User: The target is the biotin carboxyl carrier protein subunit of an archaeal acetyl-CoA carboxylase.

Target sequence: MINHSFENRPGKILQLLVEEGENVERDQLILILEAMKMKNRILAPIKGKITQINVKEGEIVPQDHPLIKIES

Starting binder sequence: SPEEREMAQLREIIPANKRALVIIRERTRPRLIQQLADARAGRGGSPERIAELERRIPEAEAKMVRLRRFIEEYEAELAALQ

A model of the two together, with the target as the first chain:
Amino acid sequence: MINHSFENRPGKILQLLVEEGENVERDQLILILEAMKMKNRILAPIKGKITQINVKEGEIVPQDHPLIKIES
Amino acid sequence: SPEEREMAQLREIIPANKRALVIIRERTRPRLIQQLADARAGRGGSPERIAELERRIPEAEAKMVRLRRFIEEYEAELAALQ
């Protein structure tokens, strides 16, 4: 599970760049999250399949909110 | 430098947006259209399923529009930094 972990603050989902069922490579950019006016690039930590997306574009999420699940 | 860091990020973000656009255009939207046709023909359809599909197709189309606009904006930003 990939969670929002940036700076102990809520973040806004600017872009969601993958869909459920999509295969991704390690270090592939999967979403962009804005916190403190900074774009945070969230990369896939492993090669695998996107099995869950817990967020929508425009959503404001708290720290540690689950974002995306990848299964290898 | 801040400018070099921004250029490097854009060079990563632009292809990611293009890839997302291709997947929606070539896979997601066509799949939803086929699923709606099947549901309307009584193959695994309910009124709730049909309504969901009728909602998701315009959402996919809107996302394609947003992705195209993001790509244009990011490419312009990258060009301005070069």

Expert: All structures and outcomes here are computed predictions rather than measurements, so real binding may differ.

User: Is the binder variant A16->G likely to gain or lose affinity for the target?

Expert: It is predicted to lose a great deal, so the starting design remains the incumbent, the best so far. Binder A16, in the first helix, rests against target L29, whereas glycine only grazes target L17 and L29. The salt bridge from binder K63 to target E57 also disappears. Removing the methyl group probably costs both nonpolar packing and helix stability.

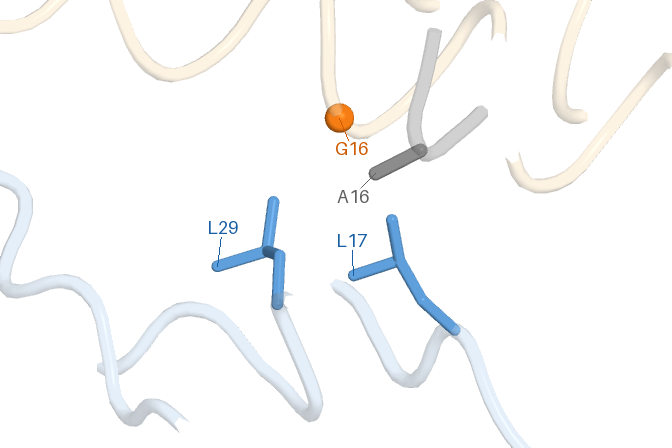
A16->G near target L17 and L29, with the old side chain gray, the new one orange and target residues blue. Dashes in these pictures mark polar contacts in a single prediction; the description keeps to bonds found in a majority of the models.

User: True or false: relative to the incumbent, R5->E would favor binding.

Expert: False; predicted binding is about the same, and the edit is not kept. Neither side chain at this early position in the first helix makes lasting contact with the target. Elsewhere, target E19 trades a hydrogen bond with binder T28 for a salt bridge with binder K63.

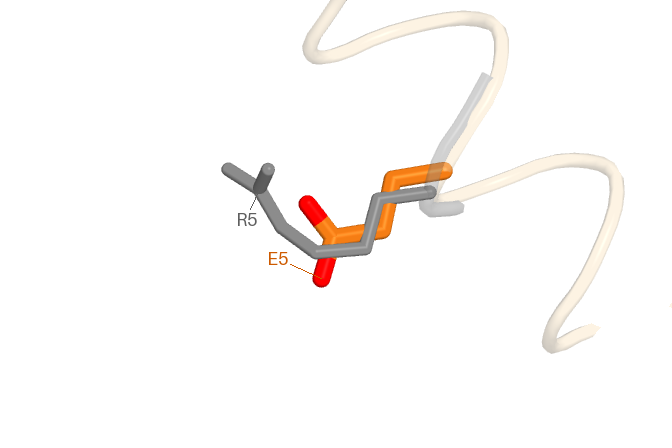
R5->E, with no target residue close enough to be drawn.

User: Is R19->Y bad news for binding?

Expert: Yes, the prediction is far worse. Binder R19, in the first helix, lies against target Q28, which tyrosine hardly reaches. Binder Q9 loses its packing with target R41, binder T28 loses its hydrogen bond to target E19, and binder K63 switches from target E57 to E19. The rigid ring may unsettle the wider interface.

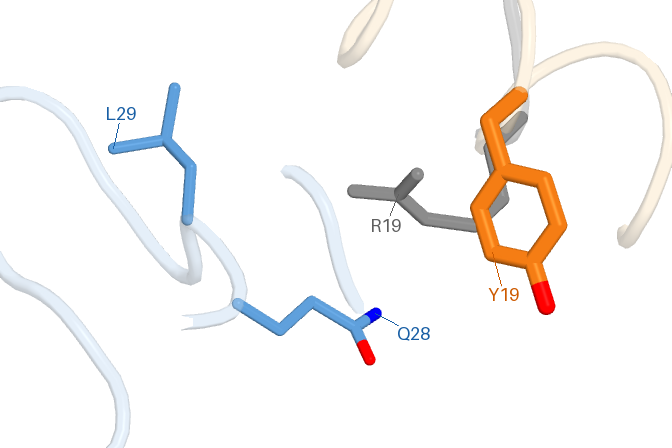
R19->Y beside target Q28 and L29.

User: Assess whether K63->Y together with F70->H is likely to gain or lose affinity.

Expert: A large loss is expected. In the incumbent's second helix, K63 hydrogen-bonds to the backbone of target L16 and forms a salt bridge with target E57, while binder F70 covers target Q15. The variant has no reliable placement on the target, so its contacts are unknown, and this pair alone cannot show which edit is responsible.

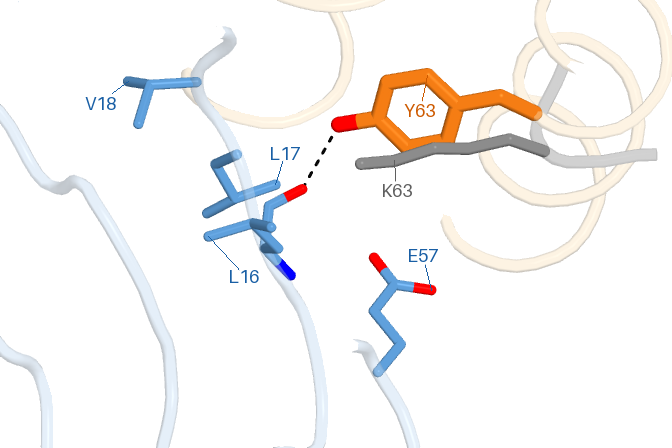
K63->Y with target L16, L17, V18 and E57.

User: True or false: T28->R would improve on the incumbent's binding.

Expert: False; it is predicted to disfavor binding strongly. Binder T28, in the first helix, hydrogen-bonds to target E19. Arginine might seem a natural partner for that glutamate, but the bound arrangement becomes uncertain. Perhaps the site suits a short hydroxyl group better than a long charged chain.

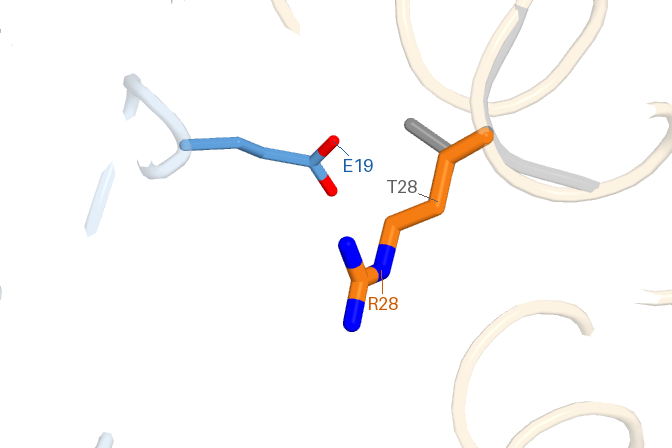
T28->R near target E19, with the variant laid onto the incumbent's pose.

User: Does F70->I spell trouble for binding?

Expert: Yes, modelled binding is worse. The binder's phenylalanine lies against target Q15, while isoleucine merely brushes it. Binder Y74 also stops packing on that glutamine, and binder Q9 leaves target R41. New contacts from binder I23 and K63 to target E19 do not compensate. A broad ring seems to cover target Q15 better than a branched chain.

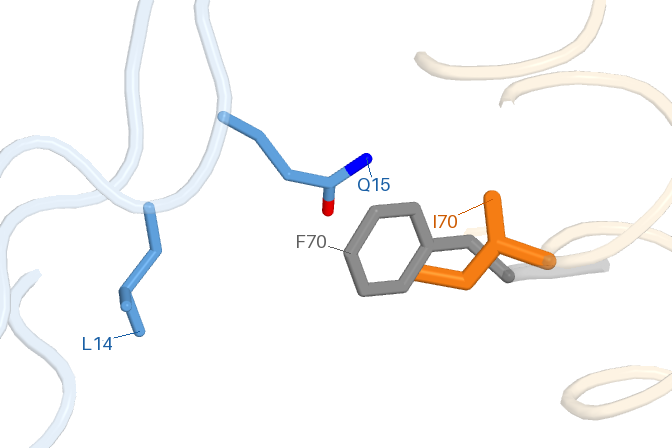
F70->I beside target L14 and Q15.

User: Would affinity likely rise or fall with R19->E?

Expert: It is predicted to fall sharply. Binder R19 leans on target Q28, and with glutamate there is no dependable bound structure. An acid may be unwelcome near target E22, but since neutral tyrosine also does badly, arginine's reach or positive charge probably matters in itself.

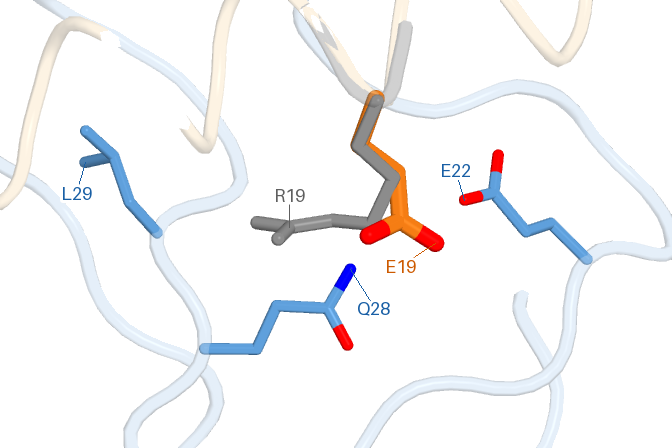
R19->E overlaid on the incumbent's pose, near target E22, Q28 and L29.

User: True or false: I24->Y would favor binding.

Expert: False; computed binding is weaker. Binder I24, in the first helix, only skims target E19, and tyrosine packs against it more fully. The contacts do not explain the loss.

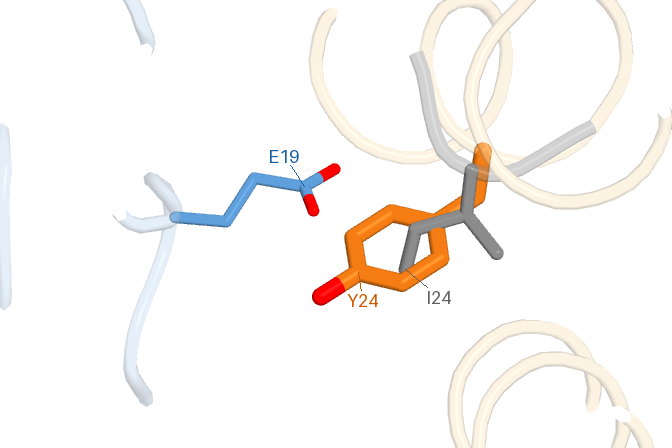
I24->Y beside target E19.

User: Is K63->R bad news for the binder?

Expert: Yes, predicted binding is far worse, and the starting design is still the incumbent. Arginine keeps the hydrogen bond to the backbone of target L16, but its salt bridge goes to target E19 instead of E57. Binder Q9 also loses its packing with target R41. Positive charge alone appears insufficient here, and lysine's smaller tip may fit better.

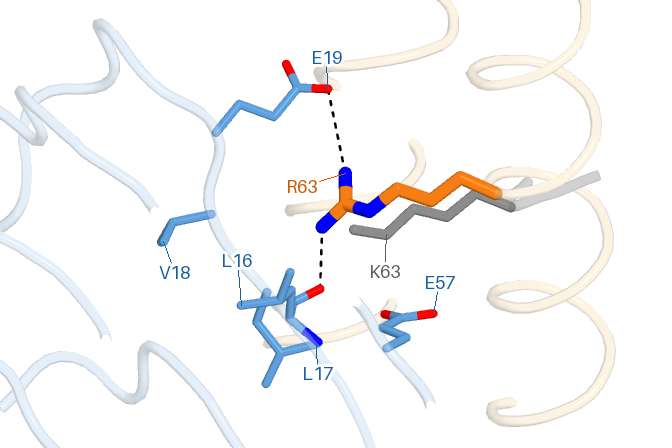
K63->R among target L16, L17, V18, E19 and E57.

User: Is a variant with I13->T and A20->L likely to gain or lose affinity?

Expert: It is predicted to gain, and both first-helix edits enter the incumbent. Binder I13 touches target L29, I32 and R41; threonine keeps the L29 contact and hydrogen-bonds to R41. Binder A20 reaches only target L17, whereas leucine spreads over L17, V18 and E19. Binder K63 also gains packing against target E57. Leucine's wider coverage could help, but neither edit is tested alone, so neither can take the credit.

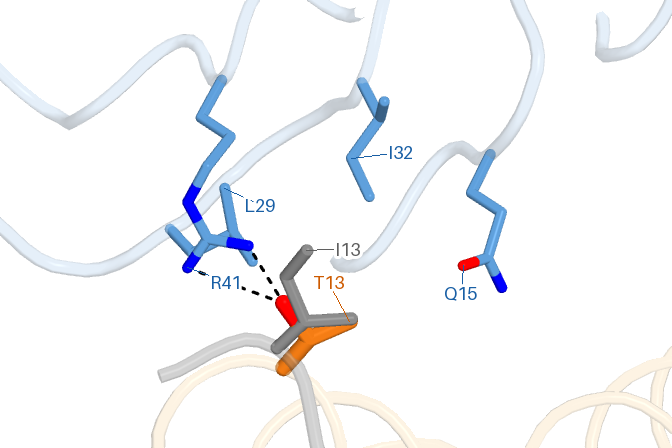
I13->T with target Q15, L29, I32 and R41.

User: True or false: relative to this incumbent, I23->R would favor binding.

Expert: True, according to the prediction, and R23 is carried forward. Binder I23, in the first helix, scarcely meets target E19 and E22. Arginine forms salt bridges with both and lies along E22. Matching this acidic patch with a positive charge seems to outweigh the lost contact between binder L20 and target V18.

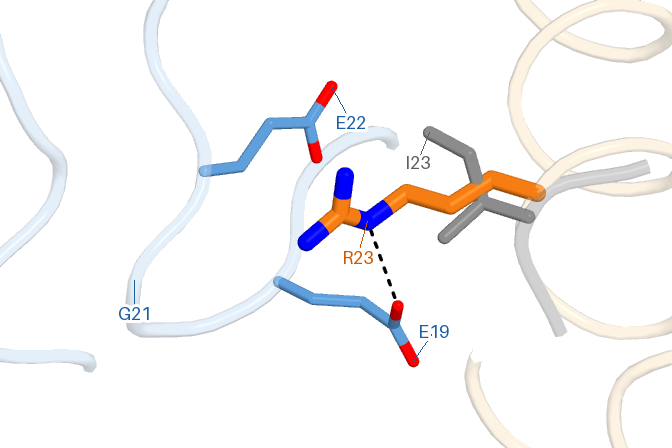
I23->R near target E19, G21 and E22.

User: Would A16->Y combined with R23->K hurt binding?

Expert: Yes, the expected loss is large, so neither is kept. Tyrosine at binder position 16 touches target Q28 as well as L29, while lysine at 23 keeps the salt bridge to target E22 but loses the packing there and the bridge to target E19. The ring may be too bulky, or lysine unable to span both acids; the two effects cannot be separated.

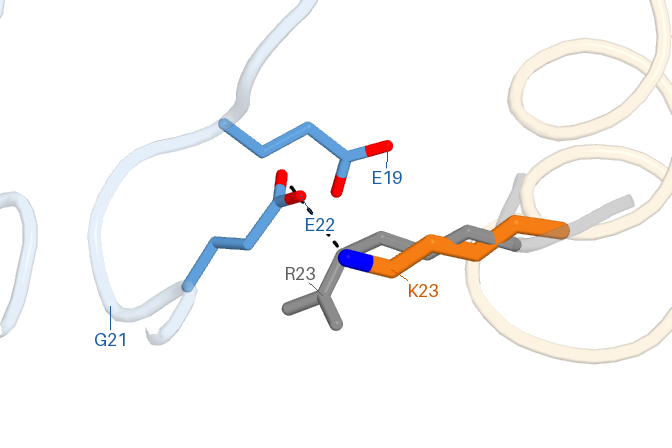
R23->K near target E19, G21 and E22.

User: Assess whether Q35->E is likely to gain or lose affinity.

Expert: Likely neither; predicted affinity holds, and the incumbent stays. Binder position 35, late in the first helix, has no persistent target contact as glutamine or glutamate, which probably explains why the added charge matters little.

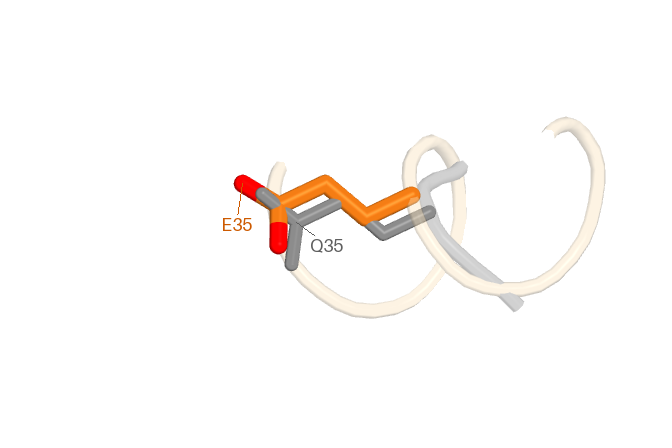
Q35->E, with no target residue near enough to appear.

User: True or false: K63->Y on its own would favor binding.

Expert: False; modelled binding is far worse. Binder K63 bonds to the backbone of target L16 and both packs and pairs with target E57. Tyrosine cannot supply that salt bridge, and the variant finds no trustworthy position on the target. In this incumbent, the edit is damaging even without F70->H.

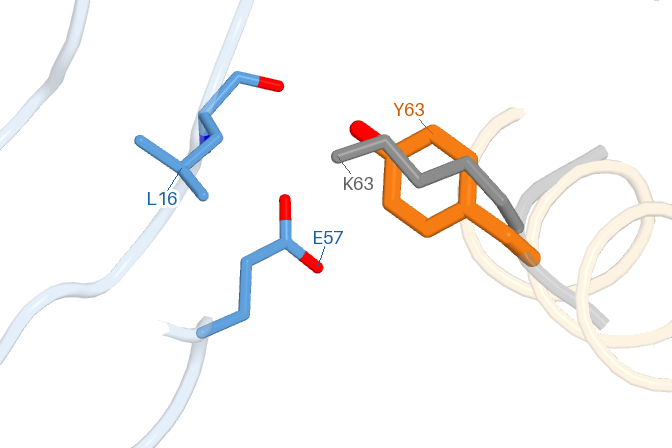
K63->Y superimposed on the incumbent's pose, with target L16 and E57.

User: Is F70->Y bad news for binding?

Expert: No, the prediction is neither good nor bad, so F70 stays. Both rings rest on target Q15. Given the loss with isoleucine, this suggests that the large aromatic face matters and the added hydroxyl makes little difference.

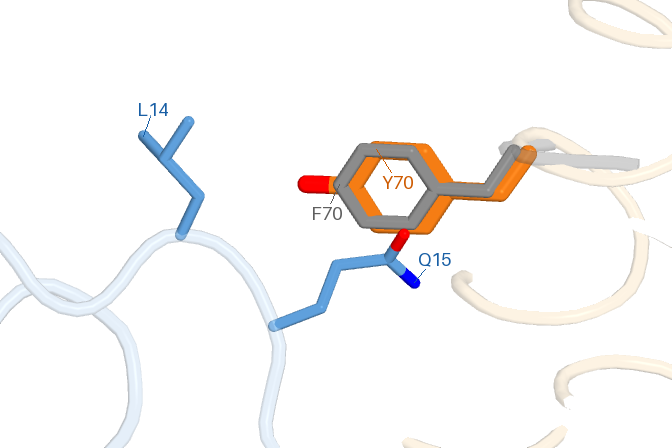
F70->Y beside target L14 and Q15.

User: Is T13->F likely to raise or lower affinity?

Expert: It is expected to raise it, and F13 joins the incumbent. By this stage binder T13 packs only against target L29. Phenylalanine reaches target L29, I32, K39 and R41, and binder Q9 gains a hydrogen bond to the backbone of target K39, although binder A16 loses its packing with target L29. The ring probably suits a surface made of nonpolar side chains and the hydrocarbon stems of lysine and arginine.

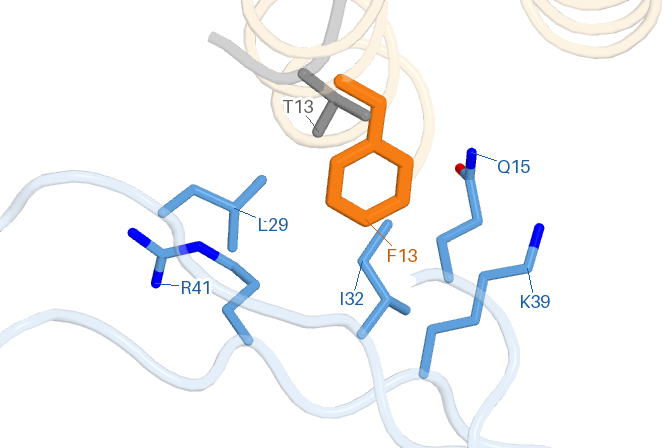
T13->F among target Q15, L29, I32, K39 and R41.

User: True or false: L67->Y would favor binding over the incumbent.

Expert: False; it is predicted to weaken binding. Binder L67, in the second helix, lightly touches target Q15 and L17. Tyrosine presses on both and on target E57, and hydrogen-bonds to E57 and the backbone of target L16, while binder I24 loses its packing with target E19. The added contacts do not explain the decline, though tyrosine may compete for the partners of binder K63.

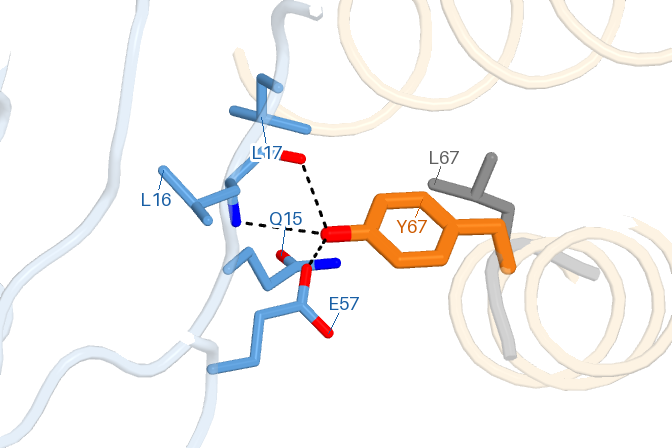
L67->Y with target Q15, L16, L17 and E57.

User: Would Y74->I be bad for binding?

Expert: Yes, computed binding is far worse. Binder Y74, in the second helix, both hydrogen-bonds to target Q15 and packs against it; isoleucine touches target K39 instead. Binder N17 and F70 gain packing with target L17 and I32 respectively, and binder E77 pairs with target K39, but these apparently cannot replace the ring and hydroxyl.

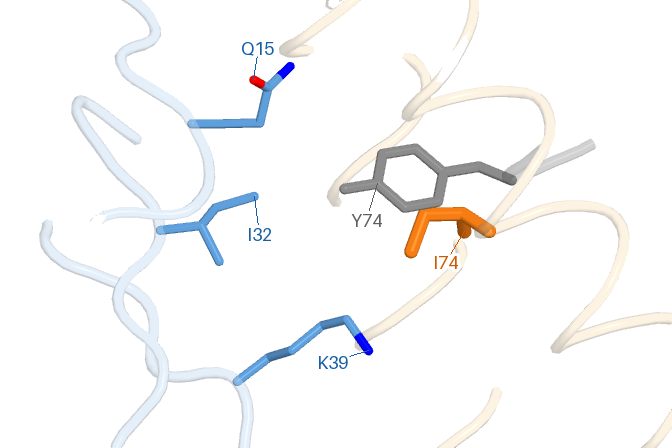
Y74->I near target Q15, I32 and K39.

User: Which design is best overall?

Expert: The incumbent carrying I13->F, A20->L and I23->R, which is predicted to bind far better than the start, with a confidently modelled interface.

Its sequence is: SPEEREMAQLREFIPANKRLLVRIRERTRPRLIQQLADARAGRGGSPERIAELERRIPEAEAKMVRLRRFIEEYEAELAALQ

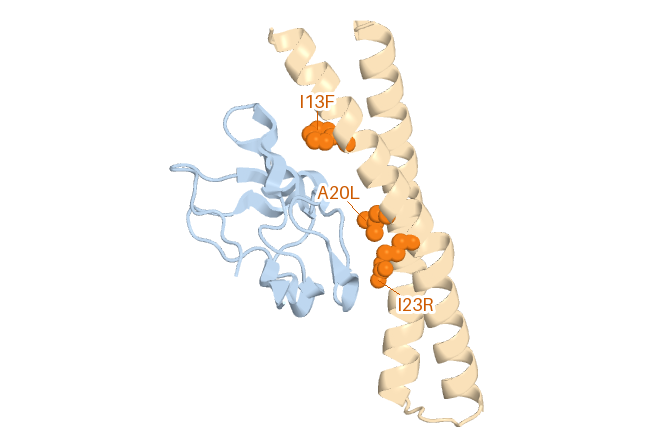
The final complex, with the target pale blue, the binder pale orange and side chains that differ from the start as orange spheres.

User: What does this target want from a binder?

Expert: On the binder's first helix, the predictions favor an aromatic F13 over target L29, I32, K39 and R41, and R23 spanning target E19 and E22. Binder L20 covers target L17 and E19, though its separate benefit is untested. They also favor keeping a small alanine at 16, threonine at 28 for its hydrogen bond to target E19, and R19, which in the final design bonds to the backbone of target L17 and pairs with target E22.

On the second helix, they favor lysine at 63, linking the backbone of target L16 with target E57, and aromatic rings against target Q15: phenylalanine or tyrosine at 70 and tyrosine at 74. Binder Q9, E12, N17 and R66 add polar contacts with target K39, R41, Q15 and E57 respectively, but no variant edits them.

In the binder, the predictions argue against glycine at 16, tyrosine or glutamate at 19, arginine at 28 or 63, isoleucine at 70 or 74, and tyrosine at 24, 63 or 67, even where the replacement adds contacts.